Q: How can a nanobody grip a surface that mixes aromatic rings, small polar groups and charges of both signs? That is the problem on the FMN reductase (NADH) RutF from Pseudomonadota.

Target sequence: MIEATDFRNAMSLLTTAVNVVTTKGPSGRHGFTASAVCSVTDTPATLLVCMNQSARSHEYFVENKTLSVNVLGAQHEEVSNTFASPLPSEERFKKGVWGELKTGSPILEDALVSFDCEIEQTQEVGTHSVFMCRVVAIRQPERHDAGTESLVYFNRSYHQVGLVESR

Starting nanobody: QVQLVESGGGLVQSGDSLRLSCTASGRISYFLFFGWYRQAPGKRRELVADINNKGRPNYADSVKGRFTISRDNTKDTVYLQMNSLKPEDTAVYYCNAAEMDNEDSYWGKGTQVTVSS

The two are predicted to dock like this:
């Protein structure tokens, strides 16, 4: 039996991109900072998002059946912290500049890339839901050169990875 | 699973100092950041200060220059040094720990700070 603490410690060494996942519905805008995002298939374009069922915003993702994934750049550490904090939802959205694409789910205007999605299936695994998401729109800002850096999380700290010549 | 216990609150006079402590039952290095929040009667809970796992602090405008947040990973404790206290600082102060992928992680039960004029 693997203990939860041992599992979390081991998983902290699996380097991940940092994202802000959002939704919008009758109750307003909601979002949270997430590392558990993965490409599933490109036929049709599908990604997954894992979310703790106990999160305050979980019911809104389930009800709205839409979400966007906003991939964070190195400049977004404060946005990442804000969407991981206990601040009320509308206070969180004061960080960053937000728009929308097809679903109405908030799109971070200067994200590295944003995926606007419809939630097609939901599977429960232990404490979490796995949302299988059909990508219905993508926003990619004008291509930047060697100065563009991704925000990553490794060993319980933020780090940056360069787009070109990083190593 | 992780428990947060605040201490150091009390009744003081305007201009006095207090130091709050928040001790965790687990390692504080495992969290994205720790924060101090406060709630006055009839008001919403508001951020006072937070500190990330690299020790970088962030402060609300109302306390900047008067309050200092710090952490001691060897004691799994986060501190809030509150100087030049004002009556409007009167509130219950709560410690909070946040993790990646979890909106509601951990709260302490709070400690009362009362500043008389």
């Amino acid at each position: 039996m693997i203990e939860a603490t041992d599992f979390r410690n081991a998983m902290s060494l699996l380097t991940t991109a940092v994202n802000v996942v959002t939704t919008k519905g009758p109750s307003g805008r909601h979002g949270f900072t997430a590392s558990a995002v993965c490409s599933v298939t490109d036929t049709p374009a599908t990604l997954l998002v894992c979310m703790n069922q106990s999160a305050r915003s979980h019911e809104y993702f389930v009800e709205n059946k839409t979400l966007s994934v906003n991939v964070l750049g190195a400049q977004h550490e404060e946005v990442s912290n804000t969407f991981a904090s206990p601040l009320p939802s509308e206070e969180r959205f004061k960080k960053g500049v937000w728009g929308e694409l097809k679903t109405g789910s908030p799109i971070l205007e200067d994200a590295l890339v944003s995926f606007d999605c419809e939630i097609e299936q939901t599977q429960e695994v232990g404490t979490h839901s796995v949302f299988m998401c059909r990508v219905v729109a993508i926003r990619q800002p004008e291509r930047h050169d060697a100065g563009t850096e991704s925000l990553v999380y490794f060993n319980r700290s933020y780090h940056q990875v360069g787009l070109v010549e990083s190593r | 699973q992780v428990q947060l216990v605040e201490s150091g609150g009390g009744l003081v006079q305007s201009g006095d100092s207090l130091r709050l402590s928040c001790t965790a039952s687990g390692r504080i290095s495992y969290f994205l950041f720790f924060g101090w929040y406060r709630q006055a009667p009839g008001k919403r809970r508001e951020l006072v200060a937070d500190i990330n796992n690299k020790g970088r602090p962030n402060y609300a405008d109302s306390v900047k220059g008067r309050f200092t947040i710090s952490r001691d990973n060897t004691k799994d404790t986060v501190y809030l040094q509150m100087n030049s206290l004002k009556p409007e600082d009167t509130a219950v102060y709560y410690c909070n720990a946040a993790e990646m992928d979890n909106e509601d992680s951990y709260w302490g039960k709070g400690t009362q700070v009362t500043v008389s004029s």

A: It has to cover nonpolar patches while finding partners for the polar groups it buries. Every structure and binding outcome here is computed, not measured. Numbering runs sequentially along each chain, without an antibody scheme. Mutations are always in the binder, and the parent is the best design so far.

Q: What comes of serine 29 to aspartate, phenylalanine 33 to isoleucine, methionine 100 to leucine and glutamate 103 to aspartate?

A: Predicted binding is improved, making this the parent. Glu103 only rested against the target's Ala55; the shorter Asp103 also meets its Phe32, hydrogen-bonds to Ser57 and forms a salt bridge with Arg92. That may outweigh the reduced packing of the binder's Ile33 and Leu100, though no mutation is isolated.

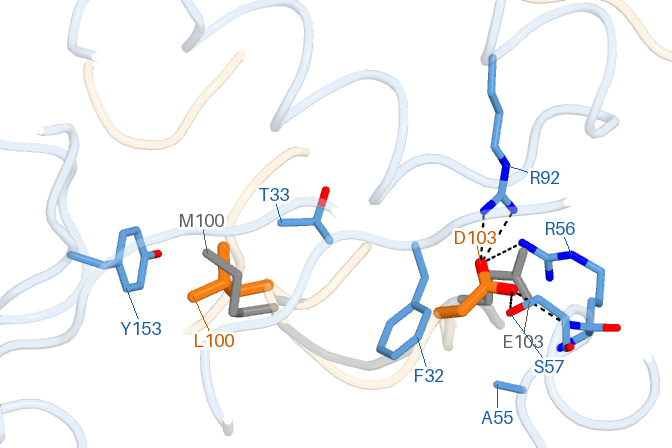
Glutamate 103 to aspartate and methionine 100 to leucine, with old side chains gray, new ones orange, and target residues including Ser57, Arg92 and Tyr153 blue. Throughout, dashed lines are the polar contacts of just the one model drawn; the text follows the consensus of the predictions, so the two can differ.

Q: And tyrosine 30 to histidine, leucine 32 to alanine, lysine 54 to arginine and aspartate 103 to valine?

A: This is expected to be a weaker binder. Val103 cannot keep the polar bonds to the target's Ser57 and Arg92, and Ala32 largely withdraws from its Tyr153 and Tyr158. A new salt bridge from Arg54 to the target's Glu77 apparently cannot compensate.

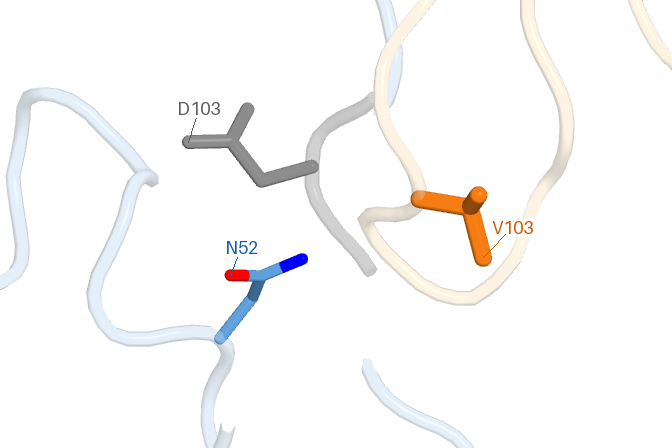
Aspartate 103 to valine near the target's Asn52, with the old binder laid onto the new pose.

Q: What about asparagine 53 to isoleucine, aspartate 101 to asparagine and serine 105 to isoleucine?

A: Predicted binding is reduced. Ile53 loses hydrogen bonds to the target's Tyr153 and Arg156 backbone. Asp101 bonded to both backbone and side chain of the target's Ser35, while Asn101 keeps only the side-chain bond. Either loss could matter.

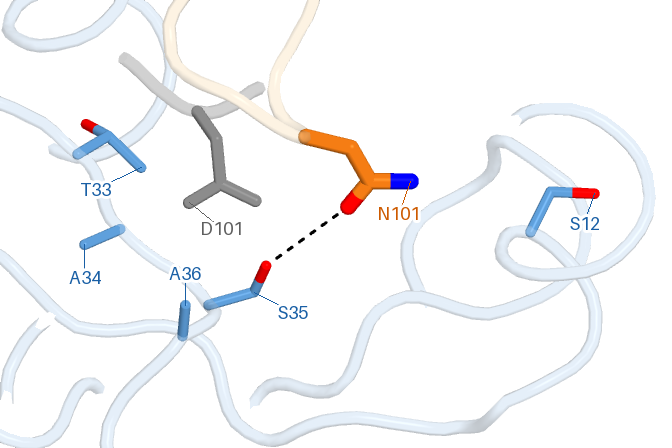
Aspartate 101 to asparagine beside the target's Ala34 and Ser35.

Q: And asparagine 52 to tyrosine, lysine 54 to leucine, asparagine 96 to isoleucine and aspartate 101 to threonine?

A: A weaker binder is expected. Thr101 packs against the target's Thr33 and Ala34 but no longer bonds to Ser35. Tyr52 and Leu54 give up hydrogen bonds to the target's Glu77 and Tyr158 backbone, respectively. The added packing seems a poor exchange.

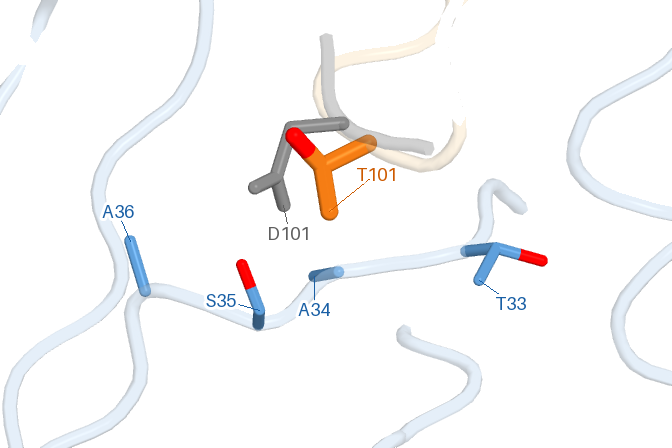
Aspartate 101 to threonine beside the target's Thr33, Ala34 and Ser35.

Q: What does asparagine 102 to aspartate do?

A: Predicted binding is improved, and this becomes the parent. Both residues lie against the target's Asn52 and hydrogen-bond to its His128, while the binder's Leu100 now reaches the target's Tyr158. Aspartate actually makes fewer contacts, so the inference is that a charged acceptor suits the histidine better.

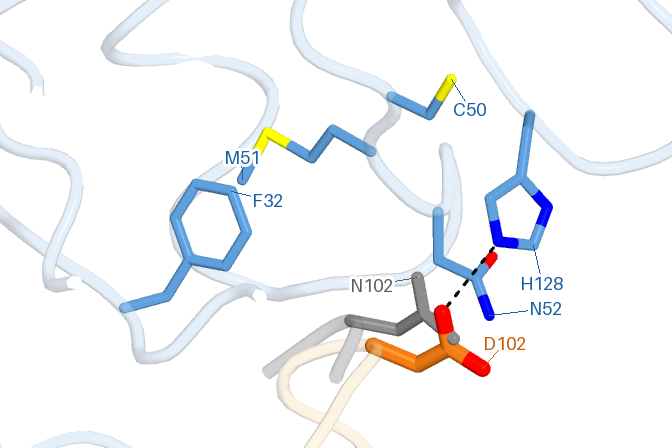
Asparagine 102 to aspartate near the target's Asn52 and His128.

Q: And aspartate 102 to arginine?

A: Here predicted binding is reduced. Arg102 loses the bond to the target's His128 and only grazes its Asn52. A long, positive side chain probably cannot replace a compact acceptor.

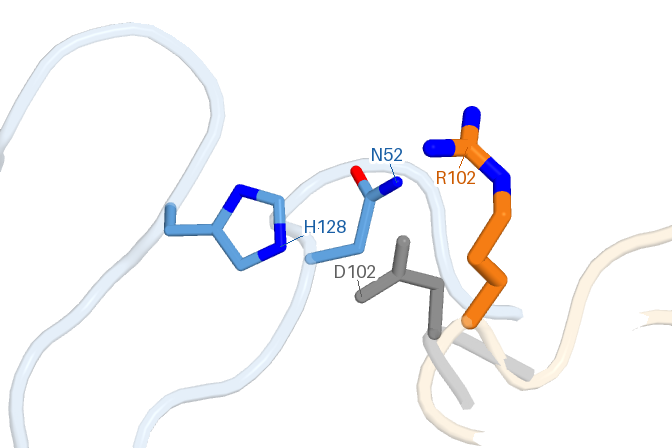
Aspartate 102 to arginine near the target's Asn52 and His128.

Q: What about asparagine 53 to valine, lysine 54 to threonine and aspartate 104 to tyrosine?

A: Predicted binding is essentially unchanged, so the parent stays. Val53 trades a hydrogen bond to the target's Arg156 backbone for packing against that residue. Thr54 replaces a salt bridge to the target's Glu77 with a hydrogen bond, and position 104 remains peripheral. The exchanges appear to balance.

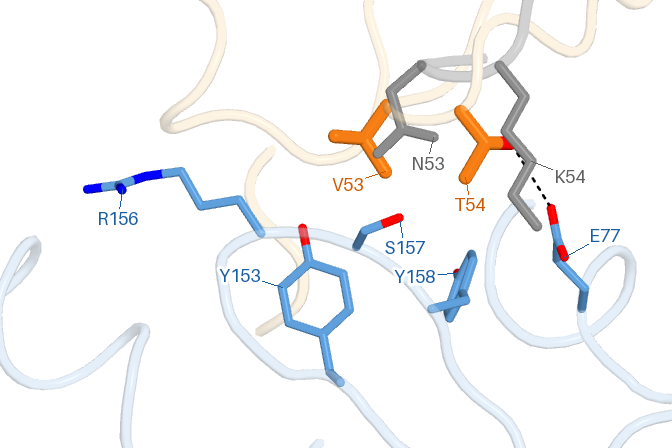
Lysine 54 to threonine and asparagine 53 to valine near the target's Glu77, Arg156 and Tyr158.

Q: And tyrosine 30 to phenylalanine, leucine 32 to asparagine, aspartate 101 to asparagine and aspartate 103 to glutamate?

A: This is expected to be a much weaker binder. The contacts hardly explain it: Asn101 still bonds to the target's Ser35, and Glu103 to its Ser57 and Arg92. Losing the charge at 101, or placing polar Asn32 against the target's Tyr153 and Tyr158, might be costly.

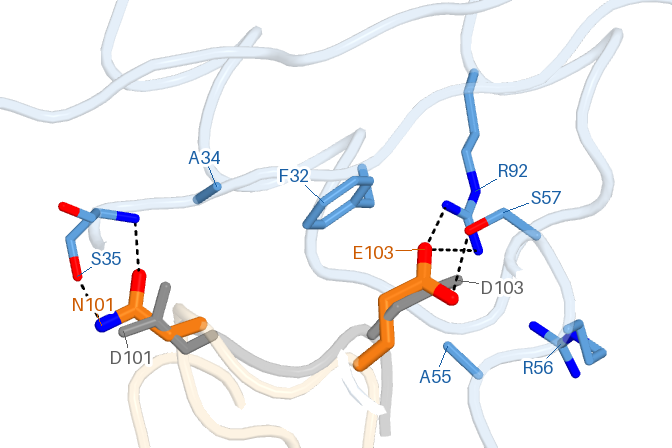
Aspartate 103 to glutamate and aspartate 101 to asparagine near the target's Ser35, Ser57 and Arg92.

Q: How about asparagine 53 to proline, asparagine 96 to leucine, and aspartates 103 and 104 to glycine?

A: Predicted binding is reduced. Gly103 has no side chain to engage the target's Phe32, Ser57 or Arg92, and paired glycines may loosen CDR3. Pro53 also gives up the hydrogen bond to the target's Arg156, while Leu96 rests on its Pro86 as asparagine did.

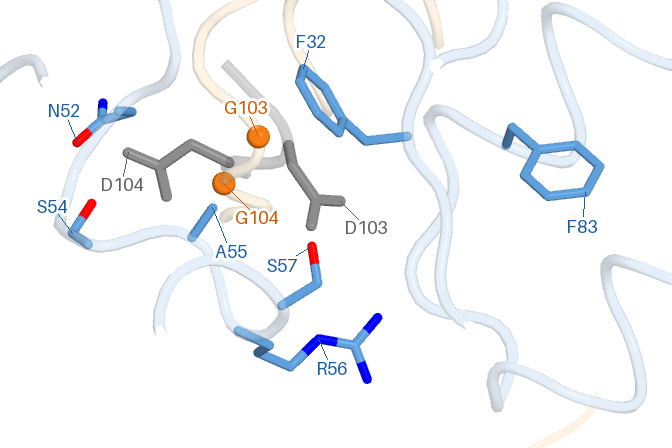
Aspartates 103 and 104 to glycine near the target's Phe32, Ala55 and Ser57.

Q: What does leucine 32 to tyrosine do?

A: Predicted binding is sharply reduced. Yet Tyr32 keeps leucine's packing against the target's Tyr153 and Tyr158, reaches its Ala84, and hydrogen-bonds to Asn81 and Tyr158. More contact need not mean a better fit; the ring may be too bulky here, or its hydroxyl costly to bury.

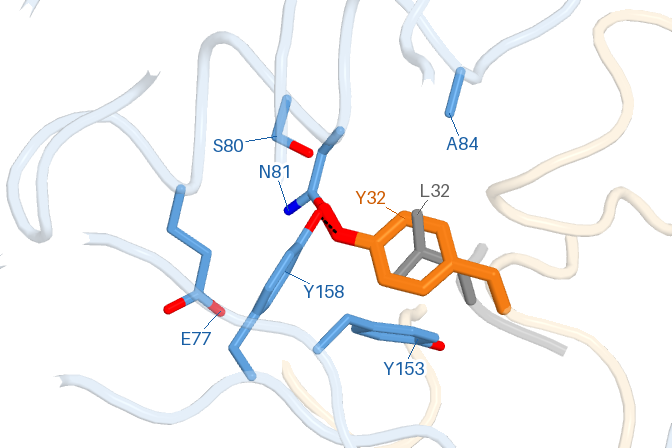
Leucine 32 to tyrosine among the target's Asn81, Ala84, Tyr153 and Tyr158.

Q: And tyrosine 30 to leucine, leucine 32 to isoleucine and serine 105 to aspartate?

A: The design is expected to be a weaker binder. Leu30 still lies against the target's Arg156, and Asp105 gains a salt bridge with its Arg56. However, the binder's Ile32 and Leu100 both leave the target's Tyr158, with Ile32 meeting Ala84 instead. Uncovering that ring may contribute.

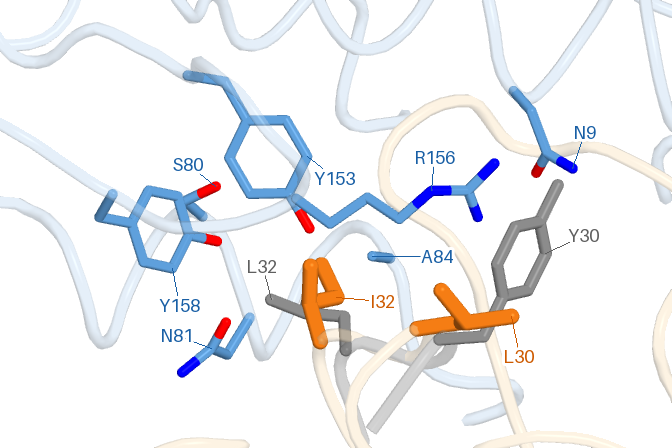
Leucine 32 to isoleucine and tyrosine 30 to leucine near the target's Ala84, Tyr153, Arg156 and Tyr158.

Q: What about tyrosine 30 to isoleucine, alanine 98 to leucine and aspartate 102 to asparagine?

A: A far weaker binder is expected. Leu98 presses against the target's Ala84, and Asn102 leaves the target's His128 for Arg8. The unmutated Asp103 loses the target's Phe32, Ala55 and Ser57, suggesting that CDR3 is displaced. Asn102 bonded to His128 in an earlier parent, so it is unlikely to be the whole cause.

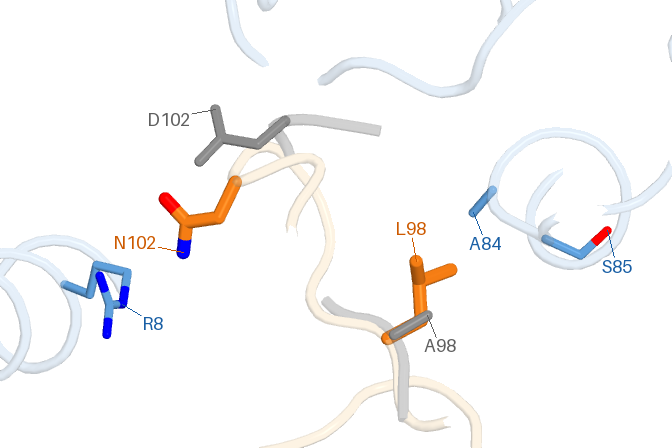
Aspartate 102 to asparagine and alanine 98 to leucine near the target's Arg8 and Ala84, with the old binder laid onto the new pose.

Q: And tyrosine 30 to leucine, lysine 54 to tryptophan and asparagine 96 to tyrosine?

A: Predicted binding is greatly reduced. Trp54 abandons the salt bridge with the target's Glu77 to lie against its Ser157 and Tyr158. Leu30 and Tyr96 keep their predecessors' partners. Losing Glu77 or accommodating the large rings could be responsible.

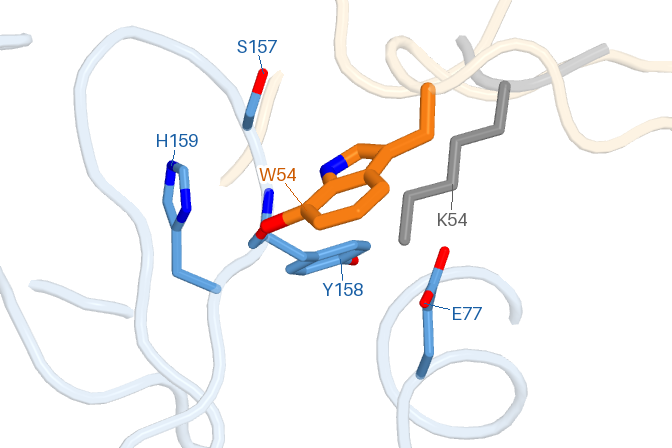
Lysine 54 to tryptophan near the target's Glu77, Ser157 and Tyr158.

Q: What does aspartate 102 to glycine do?

A: Predicted binding is reduced. Contact with the target's Asn52 and His128 disappears, and the neighboring Asp103 loses its bond to the target's Ser57. Asp102 may therefore both anchor the loop and position its neighbor.

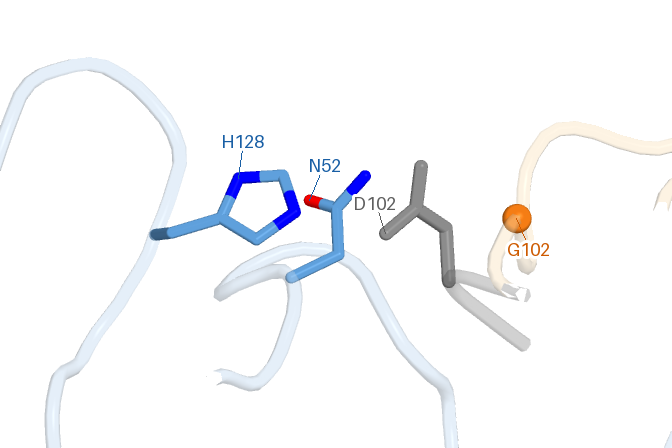
Aspartate 102 to glycine near the target's Asn52 and His128.

Q: And leucine 32 to isoleucine alone?

A: Predicted binding is about the same, and the parent is kept. Ile32 retains the target's Tyr153 and Tyr158 and adds its Ala84. Either aliphatic shape seems to fit, so this mutation alone does not explain the earlier setback that included it.

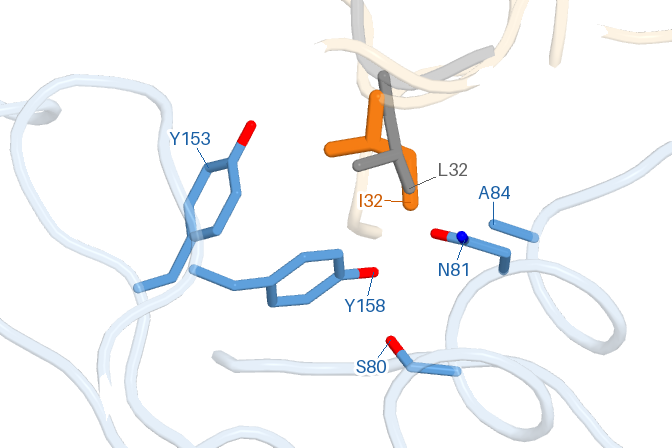
Leucine 32 to isoleucine among the target's Ala84, Tyr153 and Tyr158.

Q: What about leucine 32 to isoleucine, asparagine 53 to valine and lysine 54 to threonine?

A: This is expected to be a stronger binder and becomes the parent. Val53 leaves the target's Arg156 backbone for its Ser157 and Tyr158. Thr54 and Ile32 also pack against Tyr158, and Thr54 hydrogen-bonds to the target's Glu77. The binder's Asn52 gains a bond to the target's Asn81. Each mutation appeared earlier without a gain, so they may cooperate around the ring.

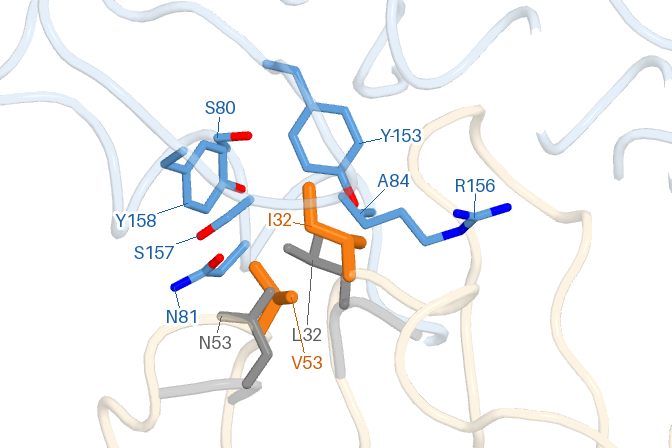
Leucine 32 to isoleucine and asparagine 53 to valine near the target's Tyr153, Ser157 and Tyr158.

Q: And phenylalanine 31 to isoleucine, aspartate 104 to tyrosine and serine 105 to aspartate?

A: Predicted binding is much reduced. Asp105 forms a salt bridge with the target's Arg56, but CDR1 contacts rearrange: the binder's Tyr30 leaves the target's Arg156, and the binder's Arg27 nears the like-charged target Arg8. Phe31 has no steady target contact in the parent, so it may support the loop's shape from within.

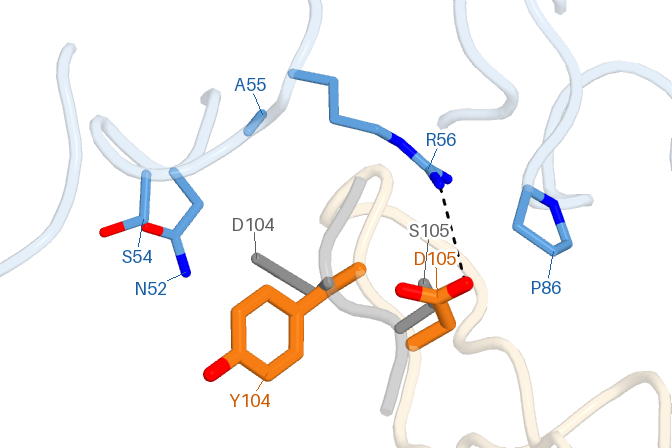
Serine 105 to aspartate and aspartate 104 to tyrosine near the target's Arg56 and Pro86.

Q: What about tyrosine 30 to leucine, asparagine 52 to serine and aspartate 104 to tyrosine?

A: Predicted binding is improved, giving a new parent. The smaller Ser52 keeps the hydrogen bonds to the target's Glu77 and Asn81, while Leu30 loses a bond to its Asn9 but stays against Arg156. Tyr104 only brushes the target's Arg56, which now bonds to the backbone of the binder's Asp103. The interface may settle more closely, though no single mutation can be credited.

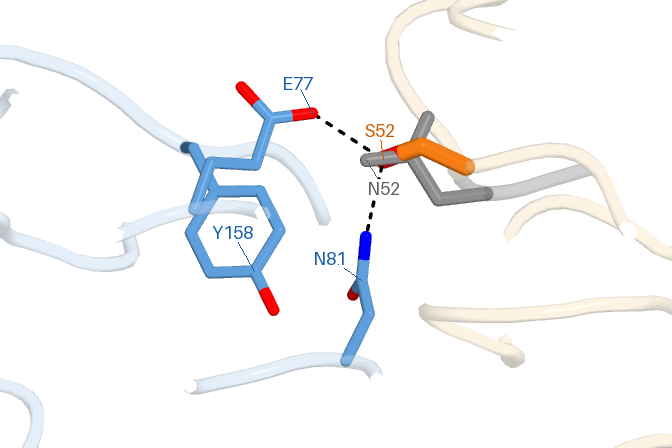
Asparagine 52 to serine near the target's Glu77, Asn81 and Tyr158.

Q: Which design is best overall?

A: That last one. It is expected to be a far stronger binder than the starting nanobody, and its interface is predicted with confidence.

Final sequence: QVQLVESGGGLVQSGDSLRLSCTASGRIDLFIIFGWYRQAPGKRRELVADISVTGRPNYADSVKGRFTISRDNTKDTVYLQMNSLKPEDTAVYYCNAAELDDDYSYWGKGTQVTVSS

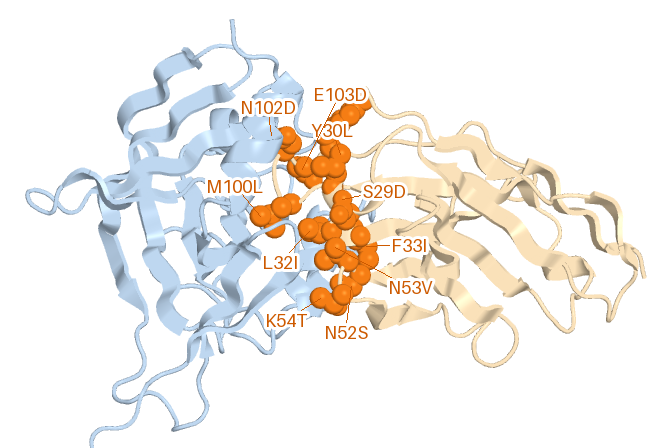
The final complex, with the target pale blue, the binder pale orange and side chains that differ from the start shown as orange spheres.

Q: So what does this target want from a binder?

A: The predictions favor aspartates across CDR3: binder position 101 for the target's Ser35, 102 for its His128, and 103 for its Arg56, Ser57 and Arg92. Position 102 has the clearest support, from single mutations.

They also favor modest aliphatic side chains against the target's Tyr153 and Tyr158, supplied by the binder's Ile32, Val53 and Leu100. Small hydroxyl residues at binder positions 52 and 54 suit the target's Glu77, with Ser52 also reaching its Asn81. Around these, the binder's Leu30 covers the target's Arg156, and its Tyr37, Asn96 and Trp107 surround the target's Pro86.

The predictions argue most directly against tyrosine at binder position 32 and arginine or glycine at 102. With less certainty, because the mutations came in groups, they disfavor removing the charge at 101 or 103, replacing Phe31, adding aspartate at 105, and placing bulky residues at 52, 54, 96 or 98. An extra contact or salt bridge does not by itself improve predicted binding.